Researcher: The target is a y4mF family transcriptional regulator from Pseudomonadaceae: MTPEQCAAARALLRWDQATLAEHAGVTRQTISSFERGARTLHPASHDGVEAAFIAAGVEFVENRGVILAKEEE

The starting nanobody, numbered sequentially along its chain, is: QVQLVEYGGGSVQAGGYLRLSCVASGSISSILNTGWYRQAPGKERELVASIHSNGFIFYADSVKGRFTISRDNAKNTVYLQMNSLKPEDTAVYYCAAIVLEGDAYRYWGQGTQVTVSS

The two are predicted to dock like this:
Amino acid sequence: MTPEQCAAARALLRWDQATLAEHAGVTRQTISSFERGARTLHPASHDGVEAAFIAAGVEFVENRGVILAKEEE
Amino acid sequence: QVQLVEYGGGSVQAGGYLRLSCVASGSISSILNTGWYRQAPGKERELVASIHSNGFIFYADSVKGRFTISRDNAKNTVYLQMNSLKPEDTAVYYCAAIVLEGDAYRYWGQGTQVTVSS
Repeated sequence: MTPEQCAAARALLRWDQATLAEHAGVTRQTISSFERGARTLHPASHDGVEAAFIAAGVEFVENRGVILAKEEE
Repeated sequence: QVQLVEYGGGSVQAGGYLRLSCVASGSISSILNTGWYRQAPGKERELVASIHSNGFIFYADSVKGRFTISRDNAKNTVYLQMNSLKPEDTAVYYCAAIVLEGDAYRYWGQGTQVTVSS
């Protein structure tokens, strides 16, 4: 997951950085620094962020894109 | 339209094992992702493991090293092998699949109960 994919996934879900941070169990500053490219994510934080997105219905496409699934009954 | 049915739930003592199956039927030609989720009473549904069409696998930290996800394409079935079960693994387990049918859609199974007693 790239910084750009993270920001795009948040936009698809209409989550701000604070909302993602809450779901992922990290601080908002951690998300902000990652998305600006200022820092990489620690492996545990990276896994927590990806888990939050996957649970919300996001699919990552290689290192190039993101898809948000619509929910069915 | 995709239907998912979970099999393999049940009761087991701590330290035991179970294998769950998620059988997909219907318009299954473009499944992008199949995952296992669980929901304990009073808790939010959480991702346990997922297997992607390109072979990438994700595990939640709470199950790493104990659970294994796998896929048998000939049977349209995704398995979750659950070893070293703990009482905190007690939940309803759901299968879900993301399918590309023009748009992407996520379909859910009905769930299967897993109960781990100490």

Modeller: All structures and binding effects here come from computation, not measurement.

Researcher: Does the nanobody bind worse after A to V at position 104 and R to K at position 106?

Modeller: Yes, it is predicted to bind far worse. In the starting CDR3, A104 rests against target A69 and shares a backbone hydrogen bond with K70. Binder R106 hydrogen-bonds to the backbone of target I54 and A55, pairs backbones with K70 and E72, and forms a salt bridge with E71. The mutant cannot be placed reliably, and this pair alone cannot apportion blame.

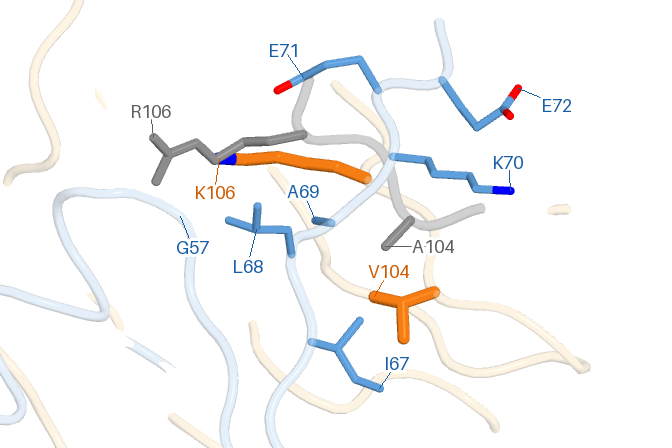
A to V at position 104 and R to K at position 106, with old side chains gray, new ones orange, and target residues, including A69 to E72, blue. In every panel, a dashed line is a polar contact in that particular model; a bond that most other predictions lack is treated as absent in the text.

Researcher: What does A to W at position 104 do to affinity?

Modeller: It lowers predicted affinity sharply, leaving no dependable pose. Alanine sits where the two backbones meet, so there is probably no room for tryptophan.

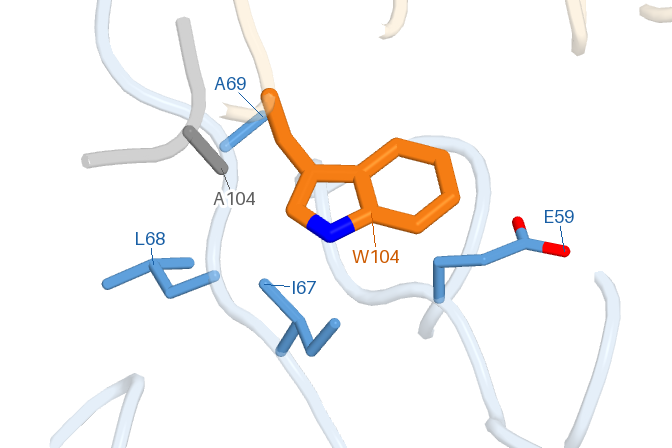
A to W at position 104, with target E59, I67, L68 and A69.

Researcher: If I drop R to G at position 106, do I miss a better binder?

Modeller: No, predicted binding declines steeply. No convincing complex emerges. Glycine removes the side chain that reaches target I54, A55 and E71, and may also loosen the paired backbone.

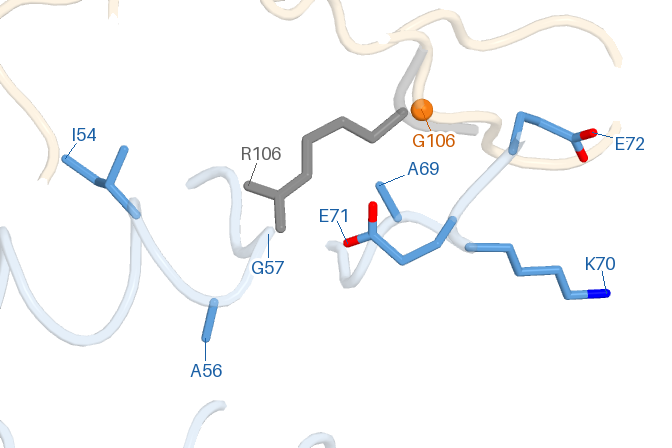
R to G at position 106, overlaid on the earlier pose, with target I54, K70 and E71.

Researcher: Is binding worse with H to R at position 52 and Y to S at position 105?

Modeller: No, it is predicted to be better, and this mutant becomes the current lead. In CDR2, H52 hydrogen-bonds to target E59, whereas arginine forms salt bridges with both E50 and E59. In CDR3, serine gives up tyrosine's packing against target K70 but still touches E72 and adds a hydrogen bond to it. Target D47 loses both a like-charge neighbour, binder D61, and a salt bridge with binder K64. Arginine plausibly suits the acidic patch, but either mutation could account for the gain.

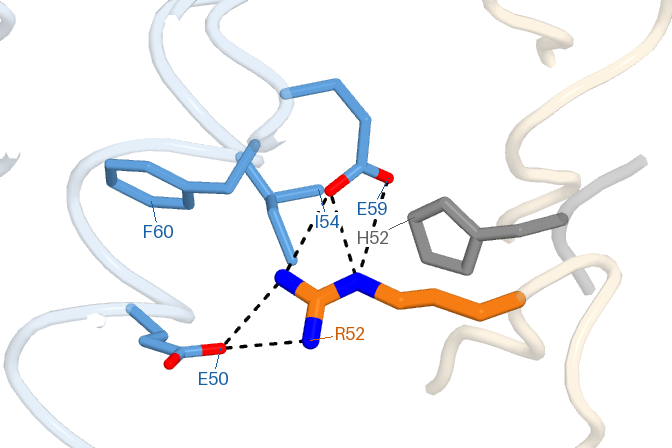
H to R at position 52, with target E50, I54, E59 and F60.

Researcher: How do F to R at position 58 and I to L at position 98 affect affinity?

Modeller: They lower it greatly in the prediction. In the current lead, CDR2's F58 lies against A51 on a target helix, and CDR3's I98 against target G57, E59 and A69. The mutant has no trustworthy pose. The added charge, the altered branching or both may spoil that fit.

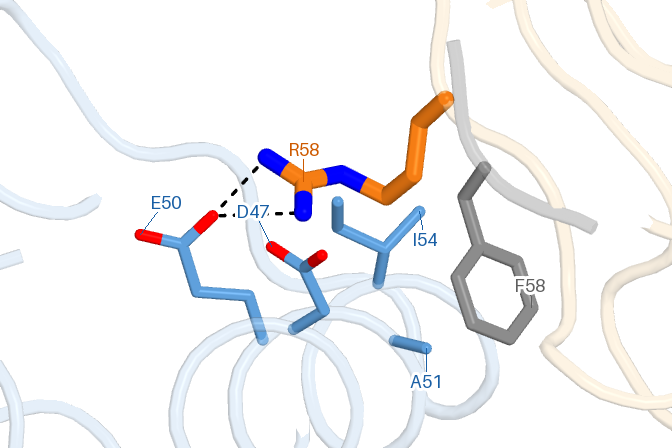
F to R at position 58, with target D47, E50, A51 and I54.

Researcher: Would skipping R to L at position 52 with D to T at position 103 cost me a better binder?

Modeller: No, modelled binding declines. Leucine trades the salt bridges to target E50 and E59 for packing against I54, while CDR3 position 103 makes no lasting contact either way. Binder Y37 and S53 gain hydrogen bonds, apparently too little compensation. I suspect the lost charge, though it is not isolated here.

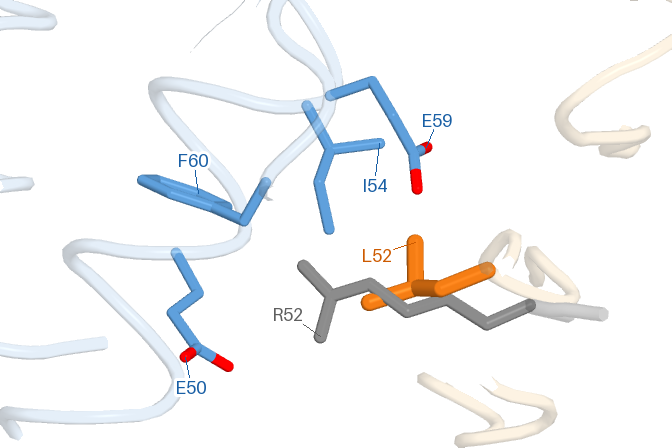
R to L at position 52, with target E50, I54 and E59.

Researcher: Is R to H at position 106 worse than the current lead?

Modeller: Yes, predicted binding is far worse, with no settled pose. Histidine is shorter and mostly neutral, so it probably cannot both reach the end of the target helix and pair with E71, as arginine does.

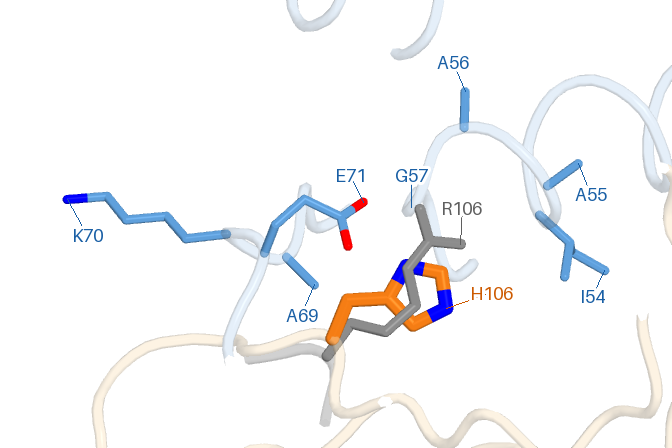
R to H at position 106, with target I54, A55 and E71.

Researcher: What does F to Y at position 56 do to affinity?

Modeller: It raises predicted affinity and joins the current lead. This CDR2 phenylalanine has no consistent target contact, while tyrosine hydrogen-bonds to target D47. Binder N33 also gains packing against target E59. The added hydroxyl probably gives the ring a way to engage the acidic helix.

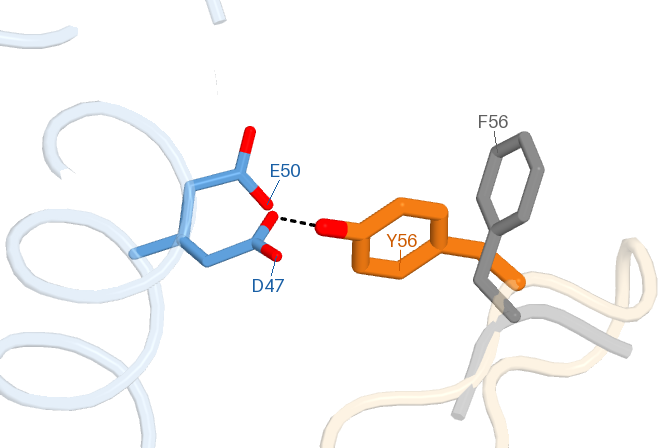
F to Y at position 56, with target D47 and E50.

Researcher: Would leaving out S to W at position 50 mean missing a better binder?

Modeller: No, computed binding falls sharply. This CDR2 serine only grazes target I54. Tryptophan packs there and hydrogen-bonds to E59, but binder R52 loses its packing against that glutamate. The bulk may disturb an arrangement worth more than the new contacts.

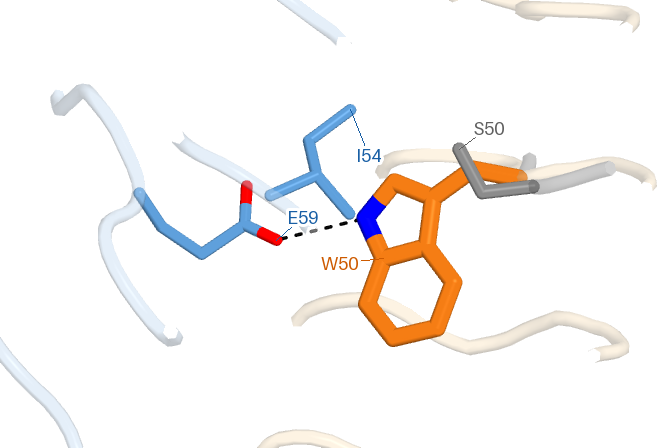
S to W at position 50, with target I54 and E59.

Researcher: Does binding suffer with L to R at position 32 and R to L at position 52?

Modeller: Yes, it is predicted to be far weaker. CDR1's L32 touches target E59 and I67, and arginine there keeps only E59. Leucine at 52 loses the salt bridges and finds no stable partner. A positive charge at 32 apparently cannot replace the one at 52, though each mutation's share is unknown.

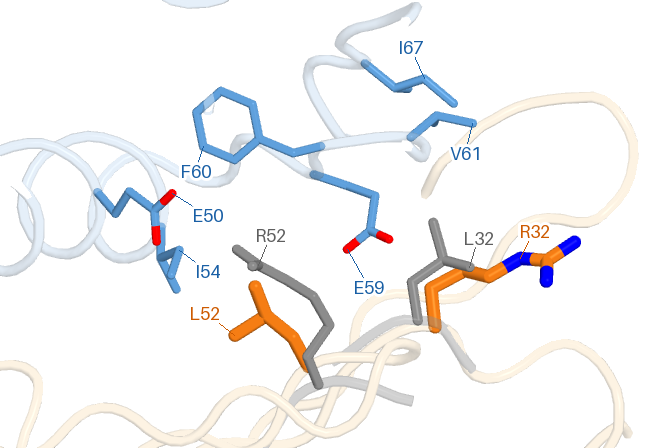
L to R at position 32 and R to L at position 52, with target E50, E59 and I67.

Researcher: How does affinity respond to L to I at position 100?

Modeller: It drops in the prediction. This CDR3 leucine brushes I67 on a target strand. Isoleucine packs against it, while binder A104 shifts from target I67 to A69. That exchange does not clearly explain the loss.

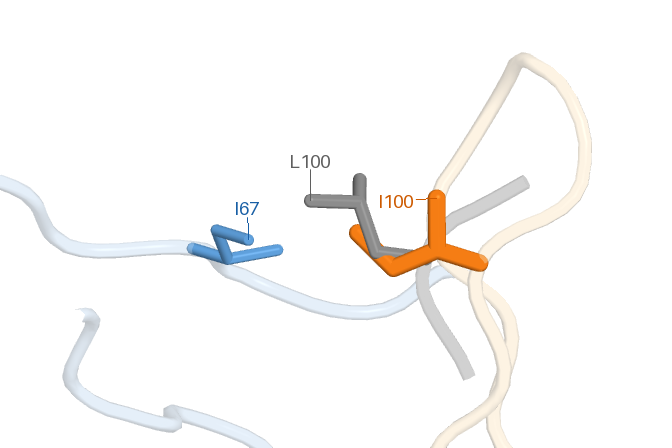
L to I at position 100, with target I67.

Researcher: Suppose I drop Y to W at position 107. Do I miss an improvement?

Modeller: No, binding is expected to decline. Either ring at this CDR3 position lies against target E72, but the mutant loses binder S105's hydrogen bond to that residue. The larger ring may nudge the glutamate away.

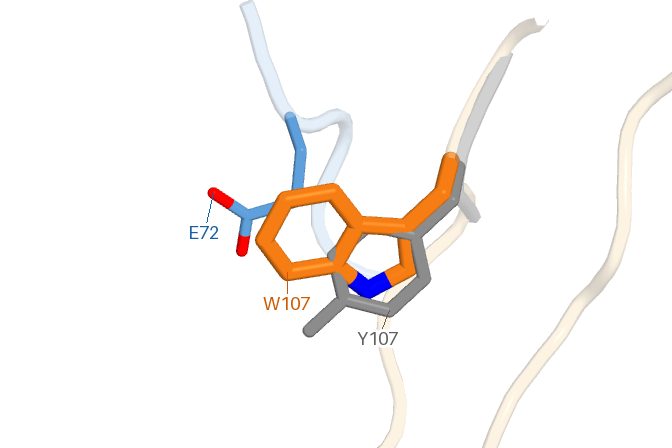
Y to W at position 107, with target E72.

Researcher: Is the binder worse after L to V at position 100?

Modeller: Yes, it is predicted to bind worse. Valine loses even leucine's light touch on target I67. Since isoleucine makes that contact and also fares worse, their shared branching near the backbone may be the problem.

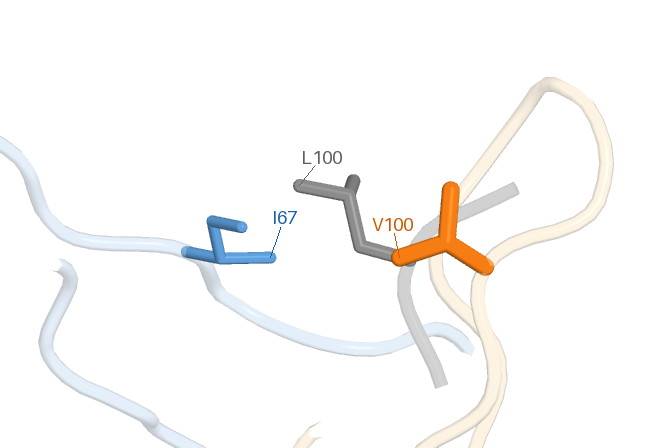
L to V at position 100, with target I67.

Researcher: What does N to M at position 33 do?

Modeller: It greatly lowers modelled affinity. CDR1's N33 hydrogen-bonds to and packs against target E59, whereas methionine touches target A51 instead. Its side chain cannot donate that hydrogen bond, which likely explains the cost.

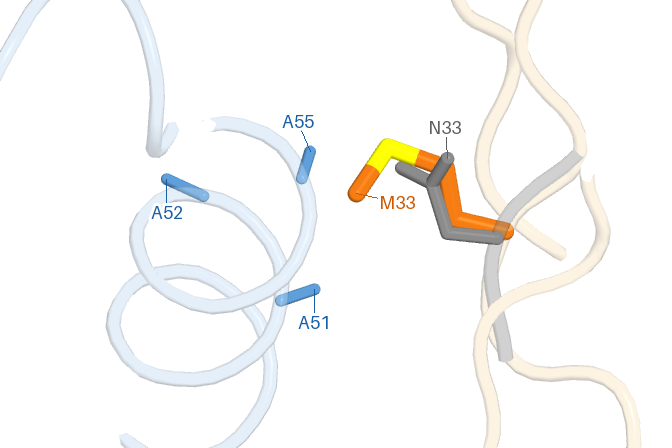
N to M at position 33, with the old binder overlaid on the new pose beside target A51, A52 and A55.

Researcher: Would omitting S to D at position 105 lose a better binder?

Modeller: No, predicted binding is much poorer, and the mutant's placement is uncertain. Serine hydrogen-bonds to target E72, which would probably repel a negatively charged aspartate.

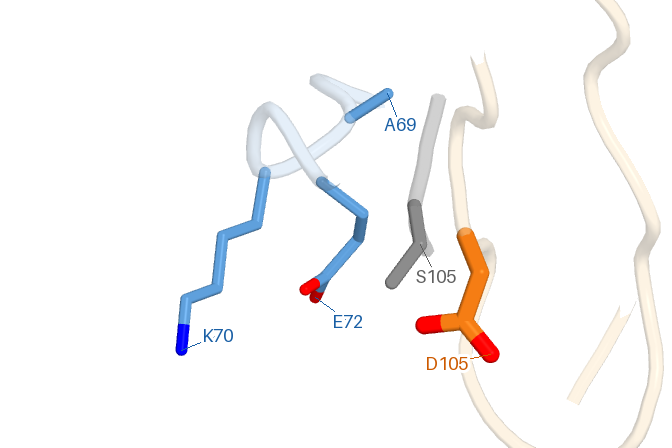
S to D at position 105, overlaid on the earlier pose, with target A69, K70 and E72.

Researcher: Does F to V at position 58 weaken binding relative to the current lead?

Modeller: No, predicted binding improves, so the mutation is kept. Valine retains phenylalanine's contacts with target D47 and A51, and binder Y56 gains packing against target E50. The smaller side chain may let CDR2 settle closer to the helix.

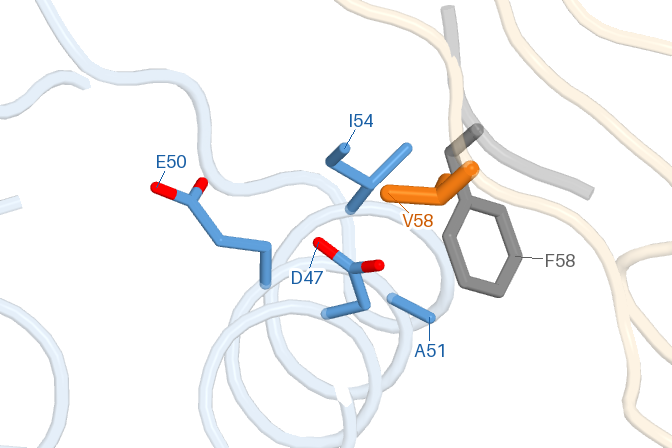
F to V at position 58, with target D47, E50, A51 and I54.

Researcher: Which design comes out best overall?

Modeller: The one carrying R52, Y56, V58 and S105, which has a confidently modelled interface and is predicted to bind far better than the start: QVQLVEYGGGSVQAGGYLRLSCVASGSISSILNTGWYRQAPGKERELVASIRSNGYIVYADSVKGRFTISRDNAKNTVYLQMNSLKPEDTAVYYCAAIVLEGDASRYWGQGTQVTVSS

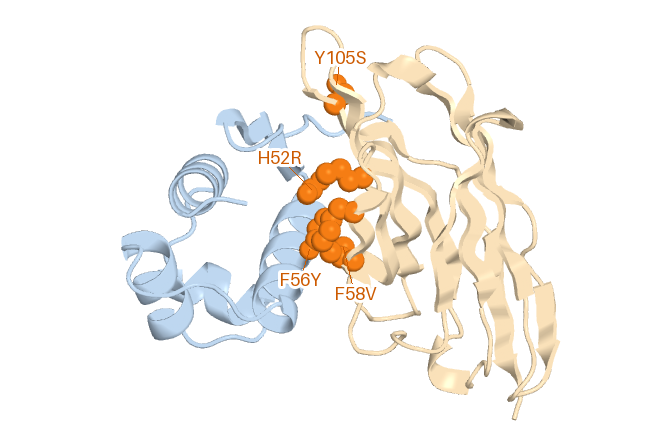
The final complex, with the target pale blue, the binder pale orange and side chains changed from the start as orange spheres.

Researcher: What does this target want from a binder?

Modeller: The predictions favor positive charge and hydrogen-bond donors facing its acidic residues. Binder R52 bridges target E50 and E59, binder N33 bonds to E59, and binder Y56 bonds to target H46 and D47. Along target K70 to E72, they favor a CDR3 that pairs backbones, with a small alanine at 104, a neutral residue such as serine at 105, arginine at 106 and tyrosine at 107. Moderately sized hydrophobic side chains complete the fit: binder L47 and V58 on the helix, I98 by target G57 and E59, and binder L32 and L100 on target I67.

They disfavor tryptophan at binder positions 50, 104 or 107, negative charge at 105, branching near the backbone at 100, nonpolar replacements for N33 or R52, and giving up R106.